# Minibinder mutants against an Actinomycetes Lrp/AsnC family regulator

The target was an Lrp/AsnC family transcriptional regulator from Actinomycetes.

Target sequence: MTDLDKTDARLLLALCAKPRATGVELATTLGLSRNTVQARLGRWDDKGSLTPIDHRIPPKSLGRPLQAFVTAQVNQHTLAAVTEHLRTIPEVLEVFGLSGAADMHIRIAAIDADDLYRIAGLILDIPGVERTNMSIAMSELIQYRTKPLLEQLADDGRR

Starting binder sequence: SNTKVLSMTIEFFLDGSALFRIDFEIDGKEPATVEPIAEDLDASPGAFGRAVARFLRKAATVIDASEIDRLMEILGVS

Predicted structure:
Amino acid sequence: MTDLDKTDARLLLALCAKPRATGVELATTLGLSRNTVQARLGRWDDKGSLTPIDHRIPPKSLGRPLQAFVTAQVNQHTLAAVTEHLRTIPEVLEVFGLSGAADMHIRIAAIDADDLYRIAGLILDIPGVERTNMSIAMSELIQYRTKPLLEQLADDGRR
Amino acid sequence: SNTKVLSMTIEFFLDGSALFRIDFEIDGKEPATVEPIAEDLDASPGAFGRAVARFLRKAATVIDASEIDRLMEILGVS
Repeated sequence: MTDLDKTDARLLLALCAKPRATGVELATTLGLSRNTVQARLGRWDDKGSLTPIDHRIPPKSLGRPLQAFVTAQVNQHTLAAVTEHLRTIPEVLEVFGLSGAADMHIRIAAIDADDLYRIAGLILDIPGVERTNMSIAMSELIQYRTKPLLEQLADDGRR
Repeated sequence: SNTKVLSMTIEFFLDGSALFRIDFEIDGKEPATVEPIAEDLDASPGAFGRAVARFLRKAATVIDASEIDRLMEILGVS
């Protein structure tokens, strides 16, 4: 169990504001010892508390401004095999297993409509995929974020 | 009246056909749907993009041009 605490949240918020802050700057800004800062930074690496840096790169920066979401119905006996096929498609950014009418929710990024069709064809051609429905992302109303949760944790006094 | 696109969806079938659908709202209140179109698609370059553009031009008869222009830009079609 590697839950982040209030000190971690304060450090991470400072890094949100100044991503290239040094350990010395963090210690000075937050009133922490340099040893405390270094120990926390090292612990996050050892525990895998932070996702890899590629999670911060918007697909549009990679020339793929068109996002879409595919819901797929898959044969239950092939779920693992379908997942491994999806893993081989670079434009598949993430996949969730669902509990409901659809079995999978797939996020993809594409160059344009014709590229989107190519990717959709790759998904539909996977043995075990029975049908797909694709929704075009019209706008990104709220970007993925955890900062409000970090702020709650930084303010939680554990009273 | 003032129209706003709510969603664009595409259902893909194993026989190579696709069904296009747009849901929109009128004056912020009344939901409506552009009549869905089924397209038989082949693998020829640009065929899907042209089918999307045809559907969007049909949608422009009932949805504000600015909303359709935004969709064409998002999808990279003309």

All structures and binding effects described here were computed, and none was measured.

## 1. L41E + A47H

The predicted outcome of L41E + A47H in the starting binder was a gain in binding. Loop residue L41 had rested against target Y117, whereas E41 made no lasting contact. In the binder's first helix, A47 had only grazed target D114, but the larger H47 reached target Y117, and the binder's G16 backbone gained a hydrogen bond to the same tyrosine. The new contacts may have outweighed the lost one, though neither mutation was tested alone. This mutant became the working design.

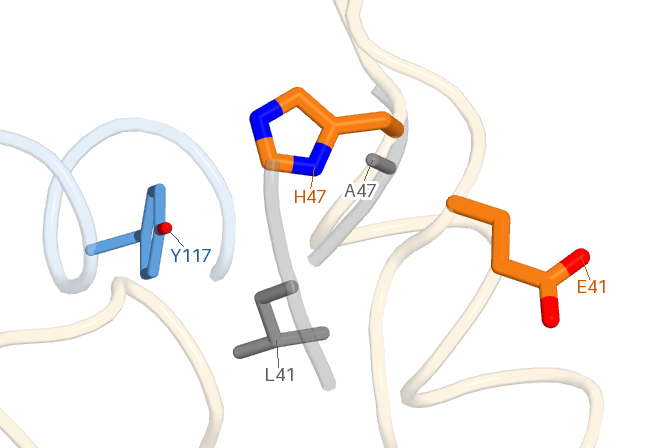
A47H and L41E beside target Y117, with old side chains in gray, new ones in orange and the target residue in blue. The close-ups each come from a single predicted structure, whose polar contacts are dashed; some don't hold up in repeat predictions, and the text doesn't count them.

## 2. M8Y + G46D + F48R

Introduced into the working design, M8Y + G46D + F48R produced a large loss in predicted binding. M8 had paired its backbone with target I136, and F48 had covered target A113 and Y117. The mutant could not be placed reliably on the target, so its contacts were unknown. Arginine plausibly suited that largely nonpolar patch poorly, and D46 may have been repelled by nearby target D114. The mutations were dropped.

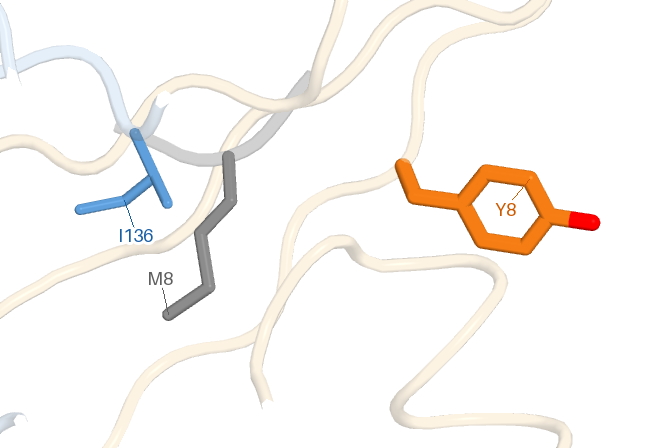
M8Y near target I136, with the mutant laid onto the working design's pose.

## 3. F12P + E41L

F12P + E41L seemed to diminish predicted affinity and was not kept. F12, in the binder's first strand, had lain against target Y117, A120 and M134, while the smaller proline met target L124 instead. The restored L41 returned to target Y117 and I10 settled against target M134, but the binder's G16 lost its hydrogen bond. The contacts alone did not establish what caused the decline.

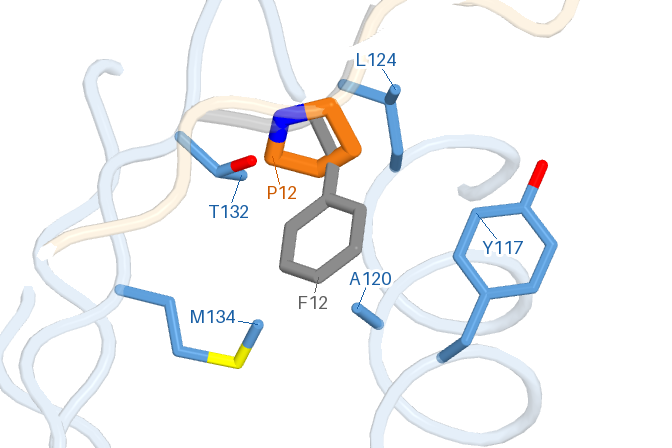
F12P among target Y117, A120, L124, T132 and M134.

## 4. T9Y + G49Y

Swapping in T9Y + G49Y left a much weaker predicted binder, which was set aside. Y9 still touched target S135, and Y49 kept the backbone hydrogen bond to target D114. However, H47 came away from target Y117, and F48 lost its backbone bond to target D114. A bulky ring in place of glycine may have displaced the start of the binder's first helix, although T9Y could also have contributed.

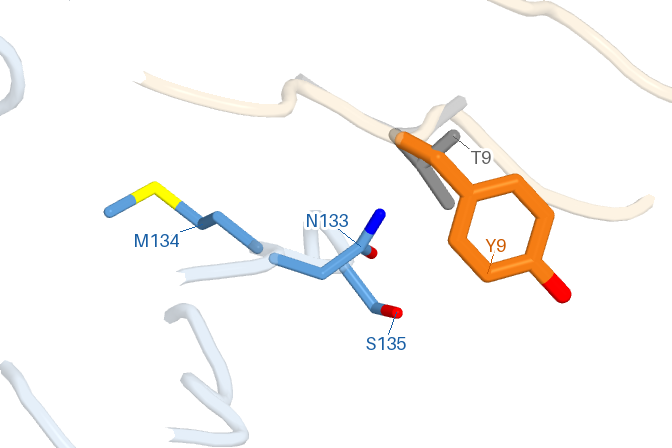
T9Y alongside target N133, M134 and S135.

## 5. T9L + L71V + L75Y

The computed outcome of T9L + L71V + L75Y was a large loss of binding, and no dependable pose emerged. In the binder's second helix, L71 had contacted target M138, and L75 had nestled among target L66, A113 and I136. Shortening one leucine and putting a polar hydroxyl in place of the other may have spoiled this hydrophobic fit, but the effect of T9L could not be separated. The working design was unchanged.

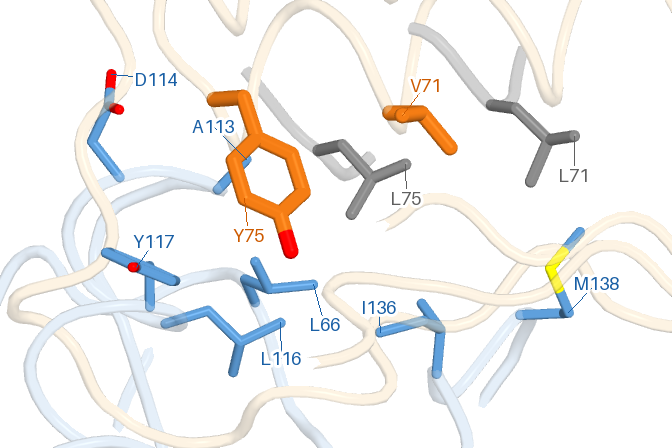
L75Y and L71V near target L66, A113, I136 and M138, with the mutant laid onto the working design's pose.

## 6. L14E + F48N

In the working design, L14E + F48N produced a steep fall in modelled binding and was discarded. L14 had leaned on target L124, which the charged E14 only brushed. N48 kept contact with target Y117 but gave up target A113 and D114. The binder's F20 and V52 now met that tyrosine, while G16 and H47 lost it. Both mutations made a hydrophobic contact residue polar, a likely reason for the fall.

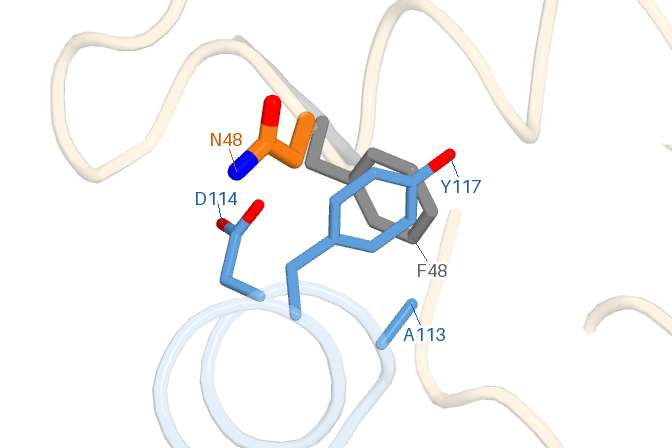
F48N facing target A113, D114 and Y117.

## 7. F12P + P36E + E41L

F12P + P36E + E41L appeared to enhance predicted affinity. As in mutant 3, P12 met target L124, L41 regained target Y117 and I10 reached target M134. E11 also lay against its salt-bridge partner, target R131. G16 and H47 let go of target Y117, and F48 lost its bond to target D114.

Only P36E distinguished this sequence from mutant 3, so it made the difference in this background. Position 36, in the binder's third strand, had no stable target contact before or after, leaving its benefit unexplained. All three mutations entered the working design.

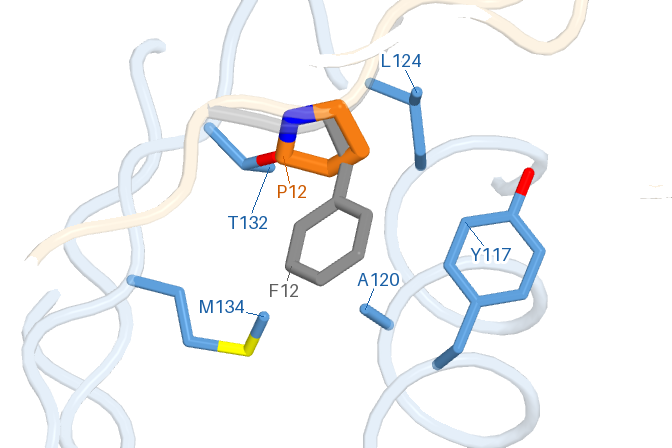
F12P with target Y117, A120, L124, T132 and M134.

## 8. I10H + F48T + G76K

Swapping in I10H + F48T + G76K made the binder far weaker in the prediction. H10 preserved the backbone pairing and packing with target M134, and K76 reached target D112. T48 touched target D114 and Y117 but no longer target A113. Reduced hydrophobic coverage at binder positions 10 and 48 may have cost more than the added contacts returned. None of the mutations was retained.

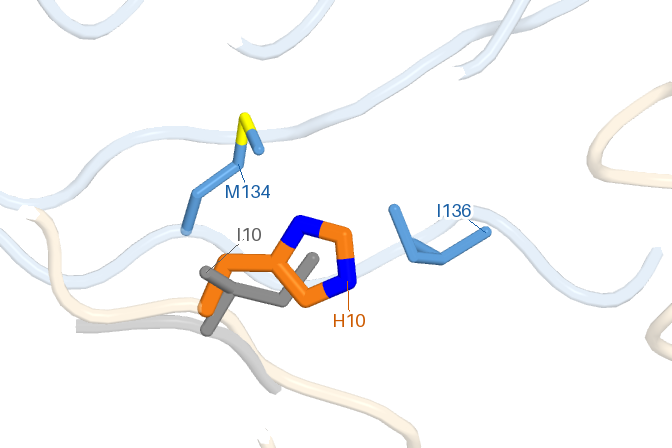
I10H next to target M134 and I136.

## 9. F13W + F48L

The predicted result of F13W + F48L was a large loss of binding, so the pair was rejected. Position 13 only skimmed target L124 with either ring. L48 still met target A113 and Y117 and recovered the backbone bond to target D114, while E11 stopped packing against target R131. Leucine may have filled the site less well than a flat phenyl ring, but these modest shifts did not explain so large a loss.

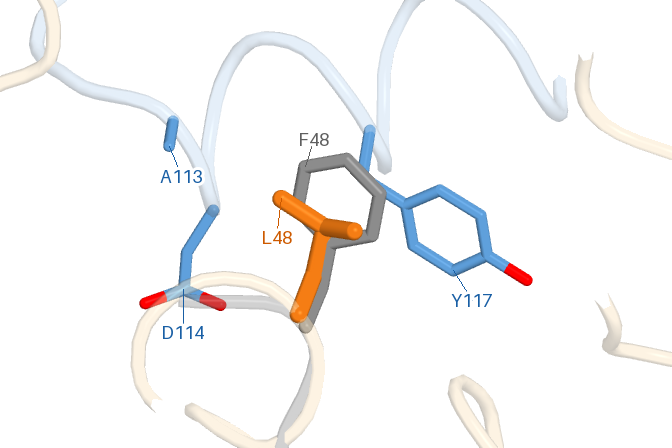
F48L against target A113, D114 and Y117.

## 10. L14K + H47A + G49S

Added to the working design, L14K + H47A + G49S produced no net change in computed binding. K14 stayed against target L124, probably through its long aliphatic stem, and hydrogen-bonded to the backbone of target V129. S49 kept its backbone bond to target D114 and added further hydrogen bonding there, while position 47 remained marginal. The extra polar contacts brought no evident advantage, and the mutations were not adopted.

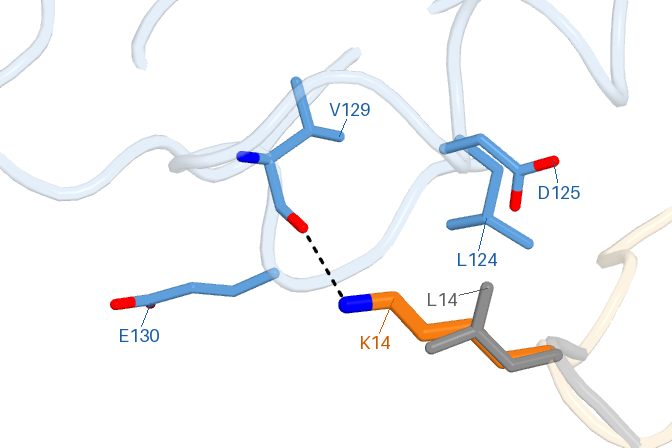
L14K near target L124, D125, V129 and E130.

## 11. M8I + F48Y

M8I + F48Y seemed to diminish modelled affinity sharply and was dropped. I8 maintained the contacts with target I136, but Y48 lost target A113, and the binder's R70 lost its hydrogen bond to the backbone of target M138. The branched isoleucine, the added hydroxyl or both may have disturbed a close fit.

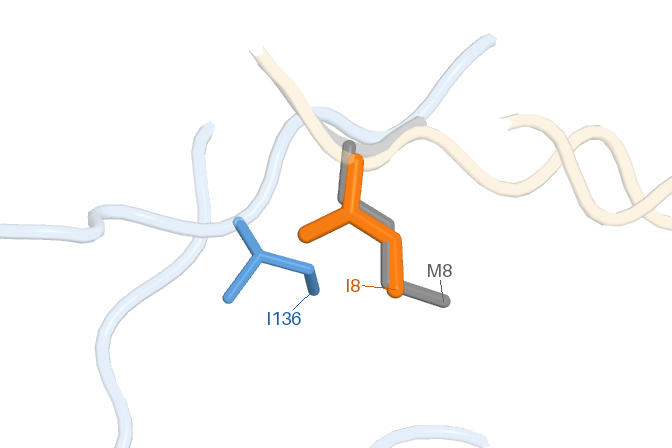
M8I beside target I136.

## 12. T9Y + P12M

Substituting T9Y + P12M left a binder predicted to be much weaker, with no trustworthy placement on the target. T9 had contacted target S135, and P12 target L124. T9Y had also featured in mutant 4, hinting that a large ring suited this strand position poorly, though it was never isolated. The working design stood.

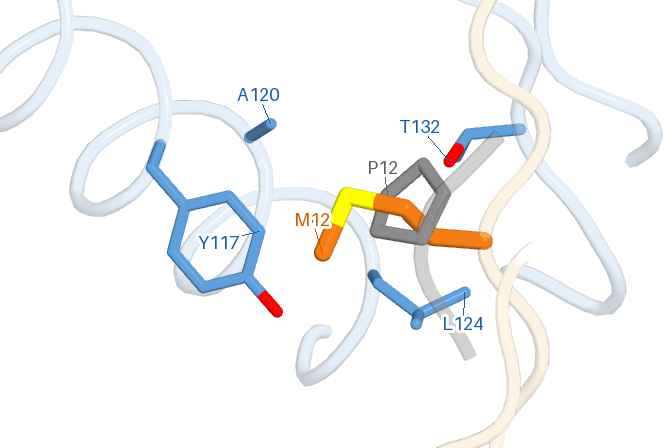
P12M with target Y117, A120, L124 and T132.

## 13. L14V + F48Y + R70Y

The modelled outcome of L14V + F48Y + R70Y was a large loss of binding, and the mutant was not kept. V14 still met target L124, Y48 covered target A113 and Y117, and Y70 preserved both packing and hydrogen bonding with target M138. The contacts offered no explanation, although F48Y was shared with mutant 11.

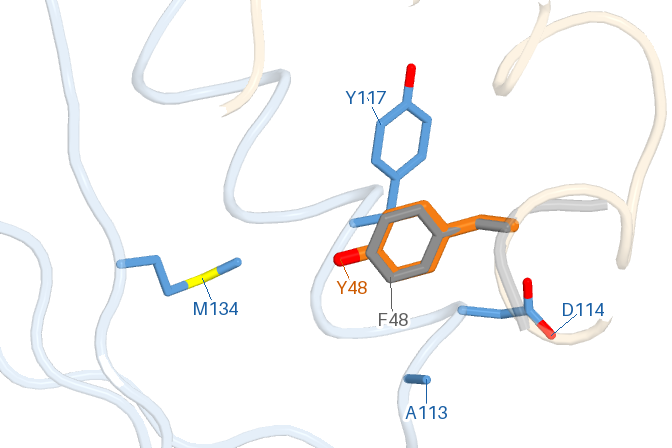
F48Y among target A113, D114, Y117 and M134.

## 14. M8T + I10M + P12T

Introduced together, M8T + I10M + P12T produced a large drop in predicted binding. T12 gained hydrogen bonds to target T132, including backbone pairing that the proline had lacked, and M10 held on to target M134. The short, polar T8 bonded to the backbone of target I136 but lost methionine's strand pairing and packing there. That loss may have outweighed the new bonds. The set was discarded.

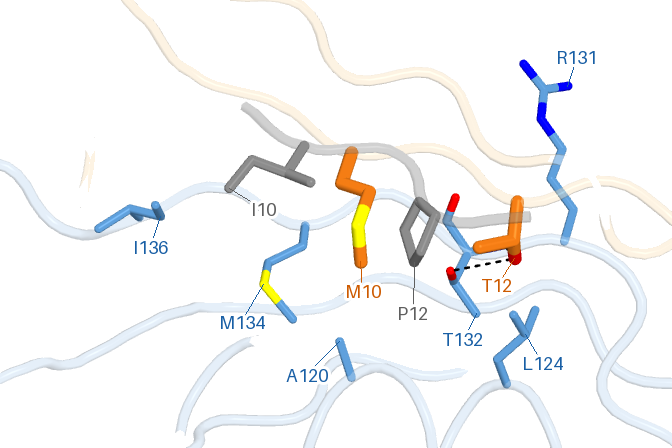
I10M and P12T near target L124, T132, M134 and I136.

## 15. G49H + I74R

G49H + I74R appeared to reduce computed affinity greatly and was not carried forward. H49 retained the backbone bond to target D114. I74 had sat against target M138, whereas R74 bonded to the backbone of target P65, and the binder's R70 lost its bond to target M138. Uncovering that methionine was one plausible cause, and bulk at binder position 49 was another.

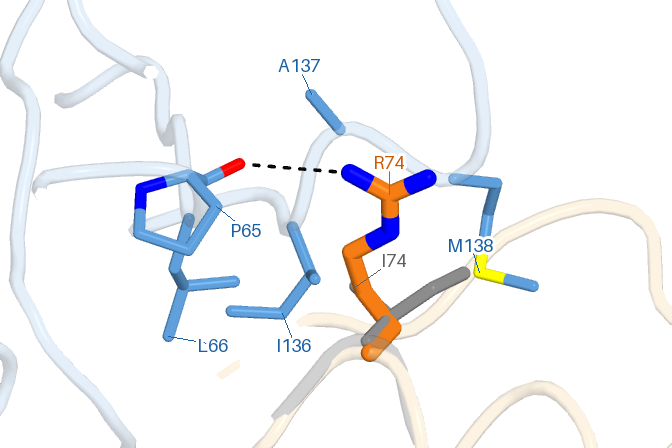
I74R with target P65, L66 and M138.

## 16. M8F + P12F + D42S

Swapping in M8F + P12F + D42S gave a far weaker predicted binder whose pose was uncertain. M8 had engaged target I136 and P12 target L124, while D42 had scarcely reached target Y117. Earlier designs had docked with F12, so suspicion fell more on the rigid ring at position 8, without proof. The working design was retained.

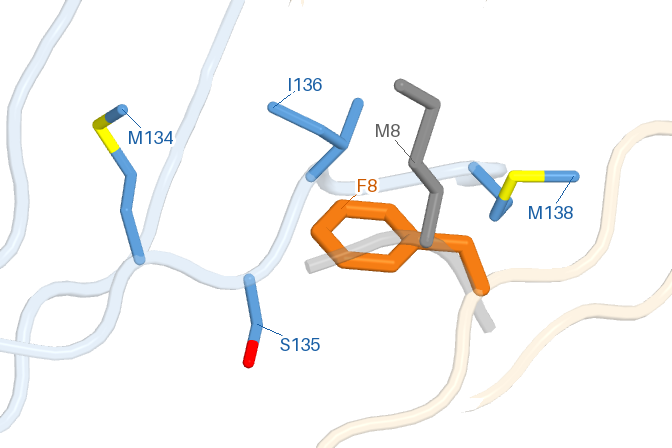
M8F near target M134, S135, I136 and M138, with the mutant laid onto the working design's pose.

## 17. M8F + L41F + L71F

The predicted outcome of M8F + L41F + L71F was a severe loss of binding, and the mutations were dropped. F8 kept the contacts with target I136, and F71 touched both that residue and target M138. F41 left target Y117, which G16 and H47 regained, and F48 again bonded to target D114. The new rings may have crowded each other around target I136, though the contacts did not single out a cause.

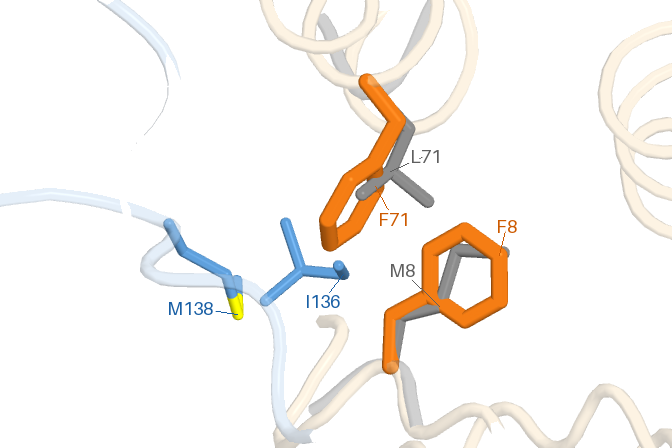
M8F and L71F around target I136 and M138.

## 18. I74L + L75F

Placed in the working design, I74L + L75F produced no real change in predicted binding. L74 still rested on target M138. F75 kept the packing with target L66, A113 and I136 and the backbone bond to target A113. This patch apparently tolerated some change of shape when the side chains stayed nonpolar. The working design kept I74 and L75.

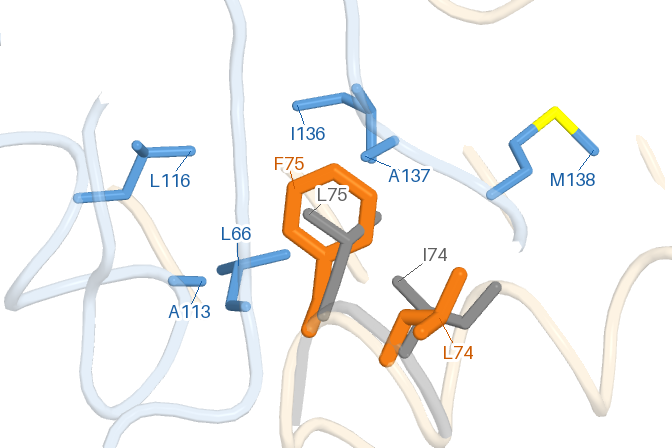
L75F and I74L against target L66, A113, I136 and M138.

## 19. L41Y + F48Y + V77K

L41Y + F48Y + V77K seemed to lower modelled affinity steeply and was rejected. Y41 made only glancing contact with target Y117, and E11 no longer lay against target R131. Y48 still covered target A113 and Y117, and position 77 stayed peripheral. Every mutant carrying F48Y had fared badly, suggesting that the hydroxyl was costly to bury even when the ring kept its contacts.

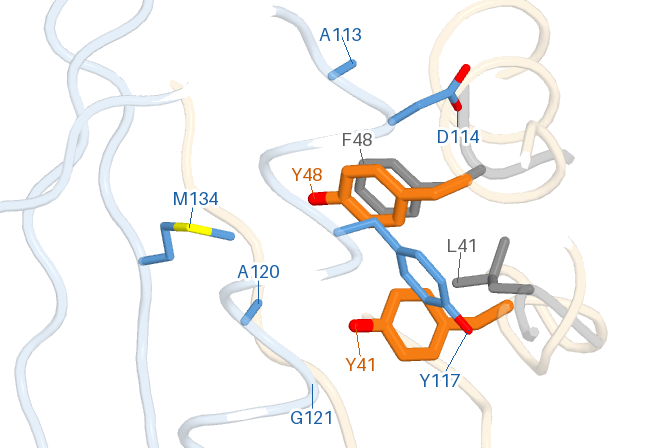
F48Y and L41Y near target A113, D114, Y117 and A120.

## Final design and what the predictions favored

The best design was mutant 7, which differed from the start by F12P + P36E + A47H and was predicted to bind far better.

Final binder sequence: SNTKVLSMTIEPFLDGSALFRIDFEIDGKEPATVEEIAEDLDASPGHFGRAVARFLRKAATVIDASEIDRLMEILGVS

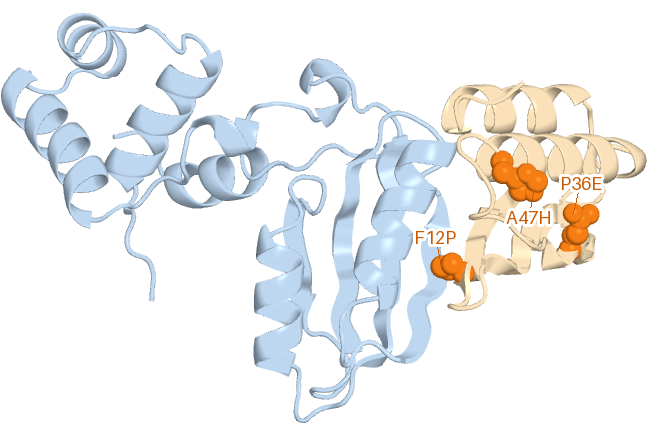
The whole final complex, with the target in pale blue, the binder in pale orange and side chains that differ from the start as orange spheres.

The predictions favored a binder strand paired with the target's strand, with hydrophobic M8 and I10 on target I136 and M134, a small T9 beside target S135, and acidic E11 opposite target R131. P12 and L14 covered target L124, although proline featured in a gain only alongside E36, away from the interface. In the first helix, the preference was for phenylalanine at 48, against target A113 and Y117, and glycine or serine at 49, bonded to target D114. Nonpolar side chains at binder positions 5, 71, 74 and 75 covered the patch around target L66, I136 and M138, while R70 bonded to the target backbone and L41 met target Y117.

The predictions argued against replacing the binder's M8 or F48, adding bulk at 9 or 49, and putting polar groups at 74 or 75. Each of these changes was tried only alongside other mutations, so these preferences remained inferences. Overall, preserving hydrophobic fit was favored over adding hydrogen bonds.